Target, HTH hxlR-type domain-containing protein from Actinomycetes: MALTRQDAAAASCEDETCPIARAVRVLDGKWTMLIIRDLLGGVRRFSELRASLVGISPKTLTDRLRELEGGGLVTRTVYAEIPPRVEYRLTETGRRLGPVVDALAVWGAGLADGPREAAGTVGTRTSAHTSAAGPQV

Starting nanobody, numbered sequentially along the chain: QVQLVESGGGLVQPGGSLRLSCVASGFTVSKATMNWFRQAPGKEREFVAGVMGPNAYTYYADSVKGRFTVSRDDAKNTVYLQMNSLKPEDTGVYYCKRAKSKKNPPLWGQGTQVTVSS

Predicted complex (target, then binder):
């Protein structure tokens, strides 16, 4: 007997009832969490986000901001100036991602620096001046 | 030459405060992710606090949140760790680290000893 429809949905975690899947769909993409990080620090203009997110293309940043706006996480405000001034900020829902960004940063800071370090050379050396023979943390 | 030099460690009583400094040479701290780690005797090195990005976004391990503050002085190319309400559990060697990136390998300082004891 094949798995029931309910069992299959639970196993796949693709159901709208899976809160992890819902979060991942909203936050998907390399730049999404970094844009949120920057907006947690306050209102930003497009050029400020580009300067902070080194290597992001204007098209990618535009697309990500549109997705965040459409998802209710970011508000885009246009001021009638010449040329128009555009500002981005987090919505209240977007600001609730602060603890998530914090948790990711803490977890990421603790990751091993490379596969060789993860494979068991950890902790036998001390280094004060360069990364070449540095600690394995 | 690229290096990190920590200072400001010492002996302090429980409830006391210390400010650690990490002076960077050979690179710009505001263009890096800078973290503080600590290692108590017999324990693995653990993350304490960090600062990243041009807007100086800060983040903290749960064990120190509310008591420690990391900051960055870009003009002095220095990262600070203000430690308040110190506990014996905070005892250890504190290290400043520049995080690994695509362009740069990780870089560790030599460490500074912090001892919280009656």
């Amino acid at each position: 007997m094949a798995l029931t429809r309910q069992d299959a949905a639970a196993a796949s975690c693709e159901d709208e009832t899976c809160p992890i899947a819902r979060a991942v769909r909203v936050l998907d993409g390399k730049w999404t969490m970094l844009i949120i990080r920057d907006l947690l620090g306050g209102v930003r203009r497009f050029s400020e986000l580009r300067a902070s997110l080194v290597g992001i293309s204007p098209k990618t940043l535009t697309d990500r901001l549109r997705e965040l706006e459409g998802g209710g996480l970011v508000t885009r405000t246009v001021y009638a100036e010449i040329p128009p001034r555009v500002e981005y900020r987090l919505t209240e829902t977007g600001r609730r991602l602060g603890p998530v960004v914090d948790a990711l940063a803490v977890w990421g800071a603790g990751l091993a620096d490379g596969p060789r370090e993860a494979a068991g050379t950890v902790g036998t050396r001390t280094s004060a001046h360069t990364s070449a023979a540095g600690p394995q943390v | 030459q690229v290096q990190l030099v920590e200072s400001g460690g010492g002996l302090v009583q429980p409830g006391g405060s210390l400010r650690l400094s990490c002076v960077a040479s050979g690179f710009t701290v505001s263009k890096a992710t800078m973290n503080w780690f600590r290692q108590a005797p017999g324990k693995e090195r653990e993350f304490v606090a960090g600062v990243m990005g041009p807007n100086a976004y800060t983040y903290y391990a749960d064990s120190v949140k509310g008591r420690f503050t990391v900051s960055r002085d870009d003009a002095k190319n220095t990262v600070y760790l203000q430690m308040n309400s110190l506990k014996p559990e905070d005892t250890g060697v504190y290290y400043c680290k520049r995080a690994k990136s695509k362009k740069n390998p990780p870089l560790w300082g030599q460490g500074t000893q912090v001892t919280v004891s009656s």

All structures and effects were computed rather than measured, with each effect judged by comparing predicted interfaces.

## Mutant 1: position 55

The binder received tyrosine in place of Asn55, a CDR2 residue that only grazed target Asp38 and Arg44. The substitution was predicted to be helpful, and this mutant became the best design so far. In a shifted pose, Tyr55 lay against Asp38 and Arg44 and formed a hydrogen bond to the backbone of target Glu48. The larger aromatic side chain probably spanned a gap that asparagine left open, while still offering a polar group.

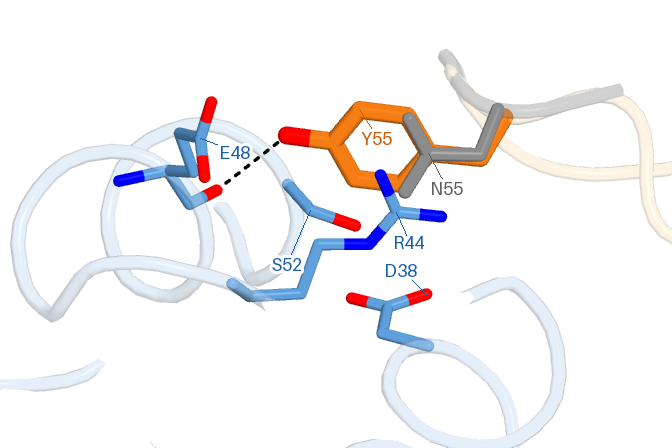
Tyrosine (orange) in place of binder Asn55 (gray), with target Asp38, Arg44, Glu48 and Ser52 in blue. The close-ups each come from a single predicted structure, whose polar contacts are dashed; the text follows the consensus of the predictions, so the two can differ.

## Mutant 2: position 100

This mutant carried leucine in place of Lys100 in CDR3, where the lysine rested against target Asp113 and hydrogen-bonded to its backbone. The change was predicted to be harmless but offered no gain, so it was not kept. The pose shifted, and leucine stayed against Asp113 without the hydrogen bond. Neither that bond nor the positive charge appeared to contribute much.

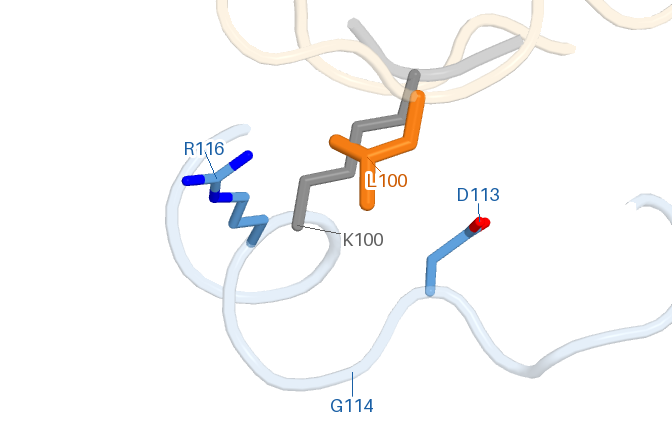
Leucine in place of binder Lys100, with target Asp113, Gly114 and Arg116.

## Mutant 3: position 59

Asparagine was introduced in place of Tyr59, a CDR2 residue that covered Ala105 and Val106 on a target helix. Predicted to be very harmful, the substitution was discarded. The mutant could not be placed reliably on the target, so its contacts were unknown. A short, polar amide was probably a poor replacement for a broad ring over these nonpolar side chains.

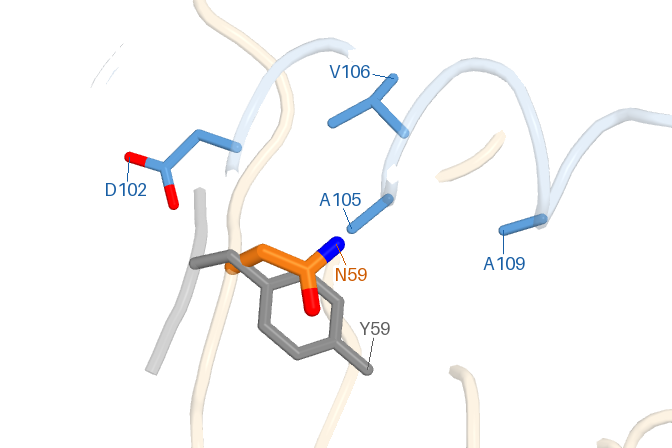
Asparagine in place of binder Tyr59, with target Asp102, Ala105, Val106 and Ala109.

## Mutant 4: position 57

The next substitution put serine in place of Tyr57. This CDR2 tyrosine packed against target Arg37, Leu40 and Val101 and hydrogen-bonded to target Asp102. The effect was predicted to be strongly harmful, and tyrosine was retained. In the altered pose, serine reached only Arg37. Its hydroxyl apparently could not do the same work without a ring to extend its reach and cover the hydrophobic leucine and valine.

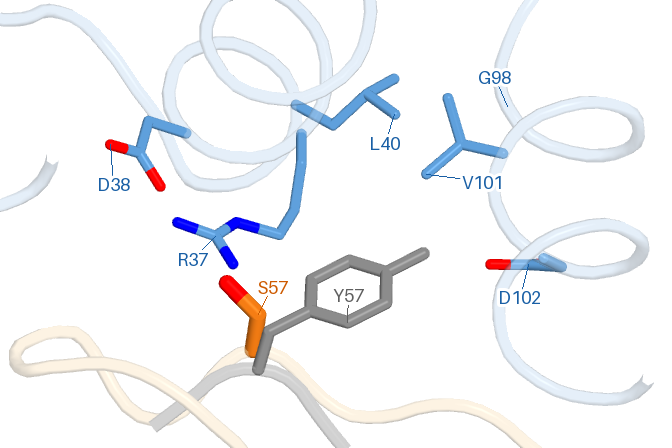
Serine in place of binder Tyr57, with target residues including Arg37, Leu40, Val101 and Asp102.

## Mutant 5: position 107

Lysine was tested in place of Leu107, a CDR3 residue with no consistent contact with the target. It was predicted to be neutral, leaving the best design so far unchanged. Although the pose moved, lysine found no lasting partner either. The position probably tolerated the switch from a hydrophobic to a charged side chain because it lay outside the interface.

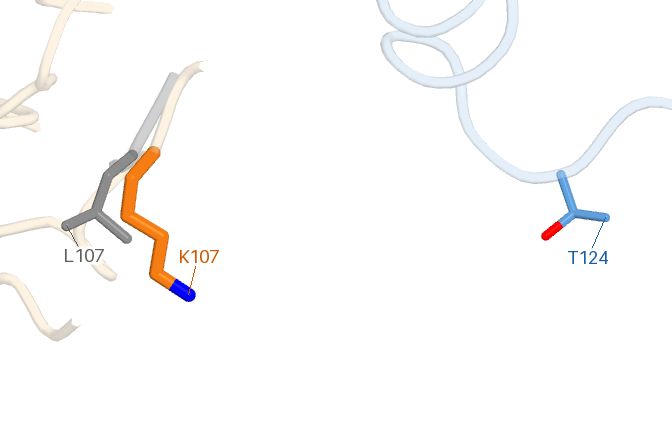
Lysine in place of binder Leu107, with target Thr124.

## Mutant 6: position 52

This mutant had leucine in place of Met52, which leaned on target Arg37 from CDR2. The exchange was predicted to be harmful and was dropped. Leucine still met Arg37, but the binder shifted: its Tyr55 left target Asp38 and its Tyr57 left target Leu40, although Tyr57 gained a hydrogen bond to the backbone of target Asp102. Branched leucine may have fitted less easily than flexible, unbranched methionine, displacing the nearby tyrosines.

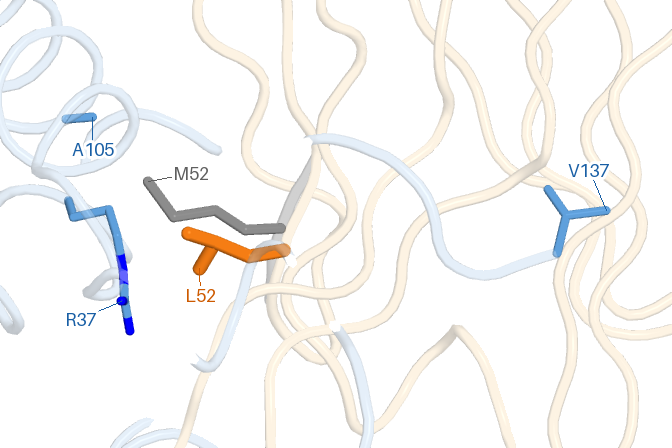
Leucine in place of binder Met52, with target Arg37, Ala105 and Val137.

## Mutant 7: position 59

The binder was given lysine in place of Tyr59, whose side chain lay over target Ala105 and Val106. This was predicted to be severely harmful, so Tyr59 stayed. No dependable pose emerged from which to read new contacts. As with asparagine, loss of the flat aromatic surface was a plausible cause, and bringing a charge to a nonpolar patch may have added to the cost.

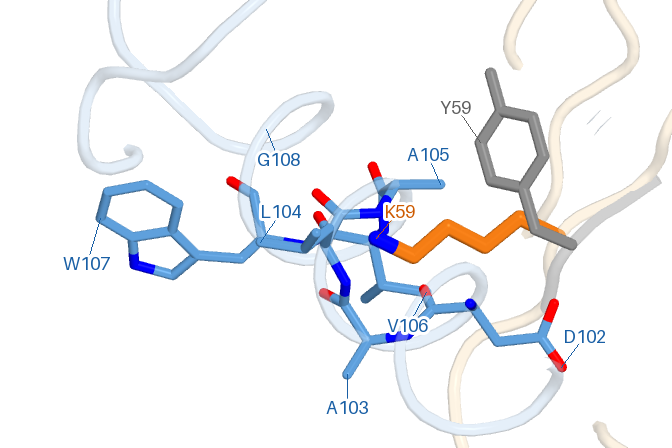
Lysine in place of binder Tyr59, laid onto the earlier design's pose, with target Asp102 through Gly108.

## Mutant 8: position 54

Isoleucine was introduced in place of Pro54, a CDR2 residue in contact with target Ser52. The substitution was predicted to be helpful and joined Tyr55 in the best design so far. Ile54 packed against target Ala51 as well as Ser52. As the pose adjusted, binder Tyr55 moved off target Asp38 and settled against target Glu48 and Ser52. The gain may have come from the larger hydrophobic side chain reaching Ala51, from relief of proline's backbone constraint, or from both.

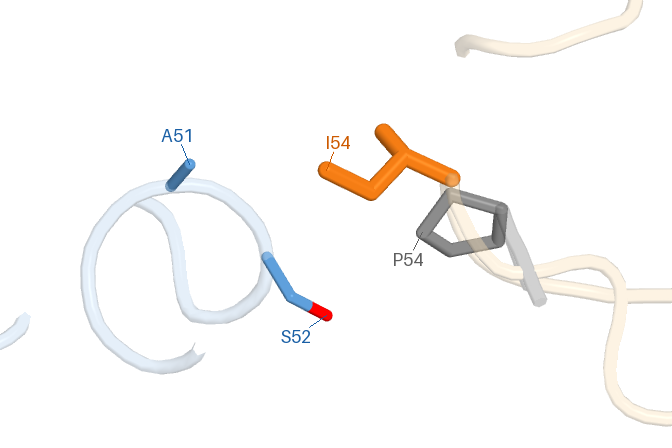
Isoleucine in place of binder Pro54, with target Ala51 and Ser52.

## Mutant 9: position 57

This mutant carried methionine in place of Tyr57, which bridged target Arg37, Leu40 and Val101 and hydrogen-bonded to target Asp102. Relative to the best design so far, it was predicted to be very harmful and was rejected. The pose changed, and methionine kept only the contact with Arg37. Hydrophobic character alone seemed insufficient, since the flexible chain supplied neither the ring's shape nor its hydroxyl.

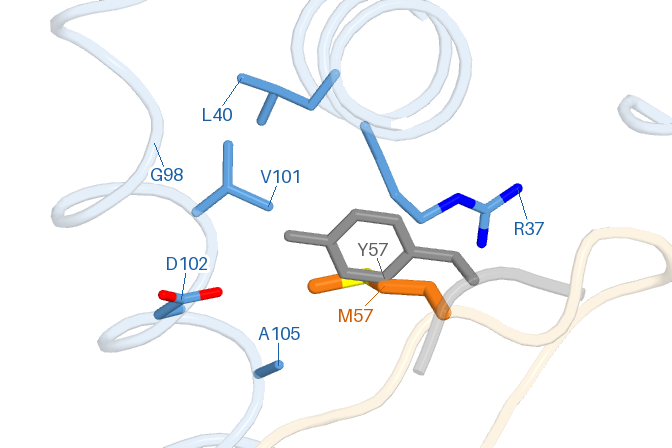
Methionine in place of binder Tyr57, with target residues including Arg37, Leu40, Val101 and Asp102.

## Mutant 10: position 55

Glycine was tested in place of Tyr55, which by now lay against target Arg44, Glu48 and Ser52 and retained its hydrogen bond to the Glu48 backbone. The substitution was predicted to be highly harmful and was not adopted. In the shifted complex, glycine only brushed Arg44, and binder Ile54 lost its contact with target Ala51. The tyrosine thus appeared both to supply its own contacts and to help seat its neighbor.

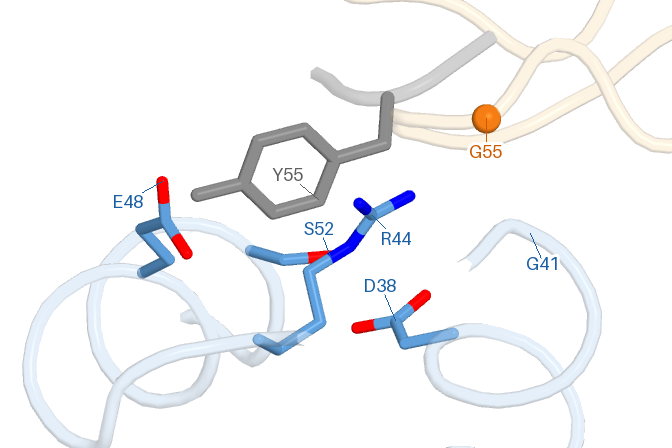
Glycine in place of binder Tyr55, with target residues including Arg44, Glu48 and Ser52.

## Mutant 11: position 100

The next substitution put asparagine in place of Lys100, which packed against target Asp113 and hydrogen-bonded to its backbone. Predicted to be harmless, it brought no advantage, and lysine remained. The pose moved, leaving asparagine in only glancing contact with Asp113. Together with the leucine mutant, this suggested that the interface depended little on the side chain at position 100.

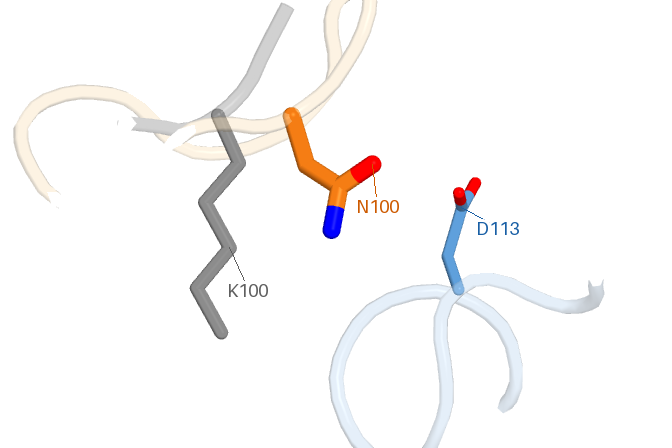
Asparagine in place of binder Lys100, with target Asp113.

## Mutant 12: position 57

The binder received glycine in place of Tyr57, the partner of target Arg37, Leu40, Val101 and Asp102. This change was predicted to be severely harmful and was set aside. The binder shifted, and glycine made no persistent contact with the target. Like serine and methionine, it lost Leu40, Val101 and the hydrogen bond to Asp102. These interactions probably accounted for the tyrosine's value, although no mutant separated the packing from the bond.

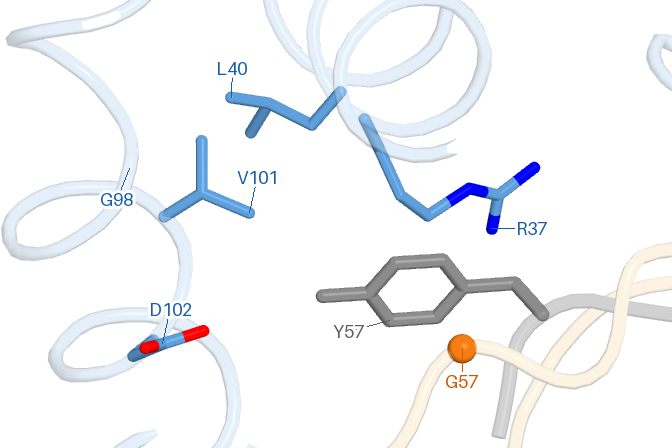
Glycine in place of binder Tyr57, with target Arg37, Leu40, Gly98, Val101 and Asp102.

## Mutant 13: position 35

Valine was introduced in place of Asn35, a CDR1 residue that made only marginal contact with target Ala109. Valine was predicted to be harmful, so asparagine was kept. The pose changed, and the new side chain had no stable contact with the target. The loss of so faint a contact did not readily explain the result. Asn35 may instead have supported the binder's own local structure.

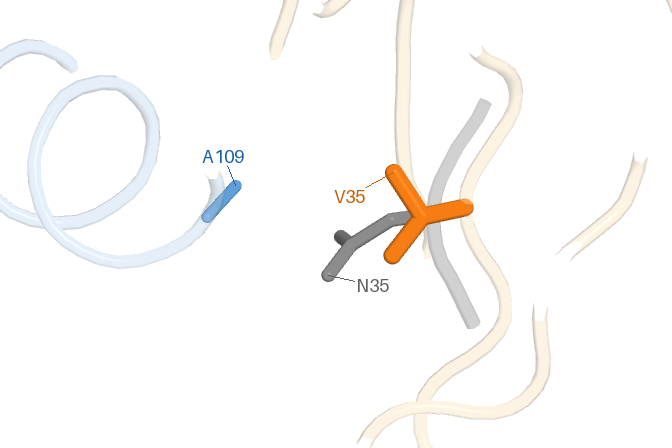
Valine in place of binder Asn35, with target Ala109.

## Mutant 14: position 59

This mutant had glutamine in place of Tyr59, which rested on target Ala105 in the best design so far. The effect was predicted to be very harmful, and the substitution was not carried forward. The binder's placement became too uncertain to assign contacts. Glutamine is longer than asparagine and lacks lysine's charge, so their shared outcome pointed to the missing tyrosine ring as the likely cause.

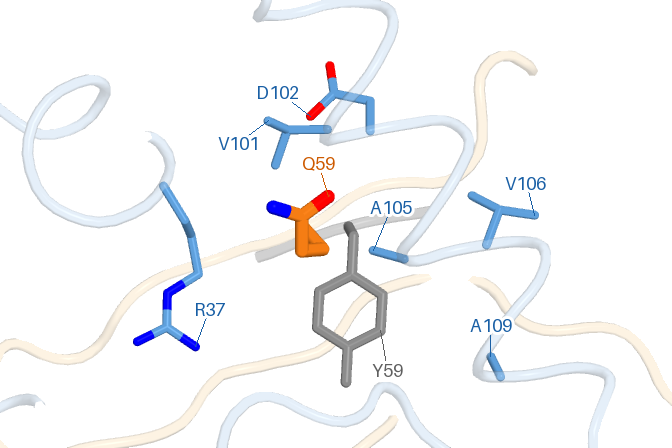
Glutamine in place of binder Tyr59, with target residues including Asp102, Ala105 and Val106.

## Mutant 15: position 58

Arginine was tested in place of Thr58, a CDR2 residue that just skimmed target Asp102. The substitution was predicted to be neutral, and the best design so far stood. Despite a shift in pose, arginine also only skimmed Asp102 and formed no salt bridge. Its side chain probably pointed away from the surface engaged by the flanking binder residues Tyr57 and Tyr59.

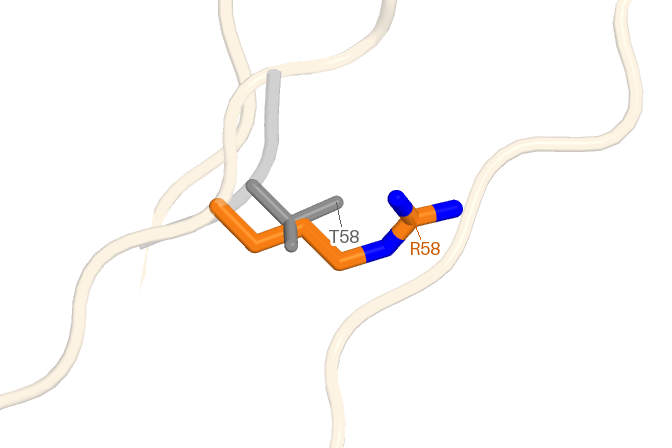
Arginine in place of binder Thr58, with no target residue near enough to be drawn.

## Mutant 16: position 55

The binder was given arginine in place of Tyr55, which contacted target Arg44, Glu48 and Ser52 and hydrogen-bonded to the Glu48 backbone. Predicted to be strongly harmful, the change was discarded. In a shifted pose, the new arginine lay against target Arg44, bringing positive charges close together. The interactions with Glu48 and Ser52 disappeared, and binder Ile54 came away from target Ala51. As with glycine, losing the tyrosine's fit probably mattered, here perhaps compounded by repulsion.

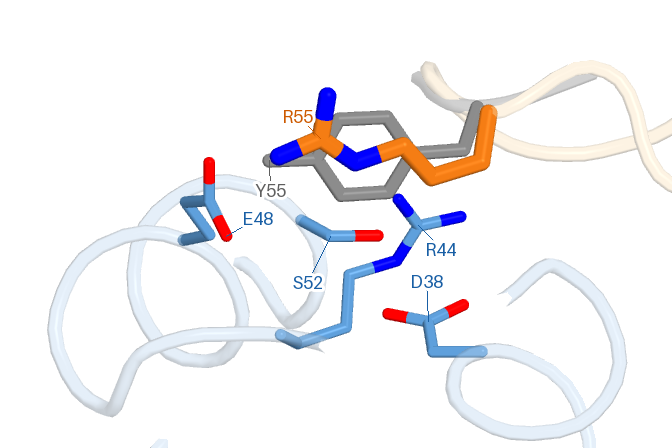
Arginine in place of binder Tyr55, with target Asp38, Arg44, Glu48 and Ser52.

## Overall best design and target preferences

The overall best design was mutant 8, with isoleucine in place of Pro54 and tyrosine in place of Asn55. Together these substitutions were predicted to be very helpful relative to the starting nanobody, and the interface was modelled with confidence.

Final sequence: QVQLVESGGGLVQPGGSLRLSCVASGFTVSKATMNWFRQAPGKEREFVAGVMGIYAYTYYADSVKGRFTVSRDDAKNTVYLQMNSLKPEDTGVYYCKRAKSKKNPPLWGQGTQVTVSS

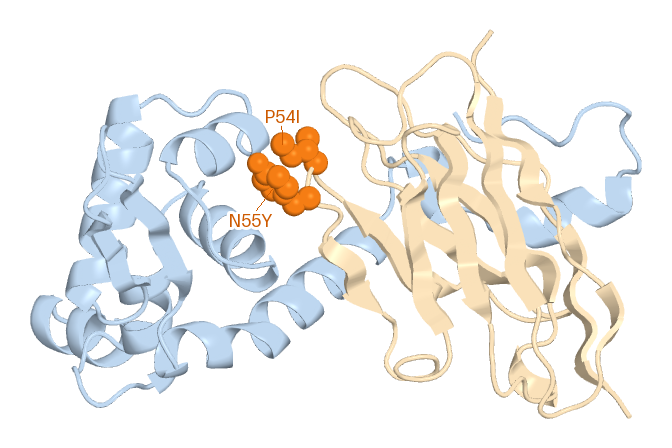
The whole final complex, with the target in pale blue, the binder in pale orange and the substituted Ile54 and Tyr55 side chains as orange spheres.

The predictions favored an interface carried mainly by CDR2 tyrosines. Tyr55 fitted against target Arg44, Glu48 and Ser52 and hydrogen-bonded to the Glu48 backbone. Tyr57 spanned target Arg37, Leu40 and Val101 while bonding to Asp102, and Tyr59 covered target Ala105. No other aromatic residue was tried at these positions. Alongside them, isoleucine was preferred to proline at binder position 54, against target Ala51 and Ser52, and methionine to leucine at position 52, against target Arg37.

Outside CDR2, binder Phe47 lay on target Val106 and Ala109, while target Asp113 formed a salt bridge with binder Lys97 and packed against binder Pro106. The importance of these contacts went untested. Binder positions 58, 100 and 107 accepted the substitutions tried without benefit.

The predictions argued against trading the CDR2 tyrosines for small or flexible nonaromatic residues, placing a positive charge beside target Arg44, or putting valine in place of binder Asn35. Above all, they favored broad rings with hydrogen-bonding hydroxyls at positions 55 and 57 and a tyrosine at 59, supported by well-fitting hydrophobic side chains at 52 and 54.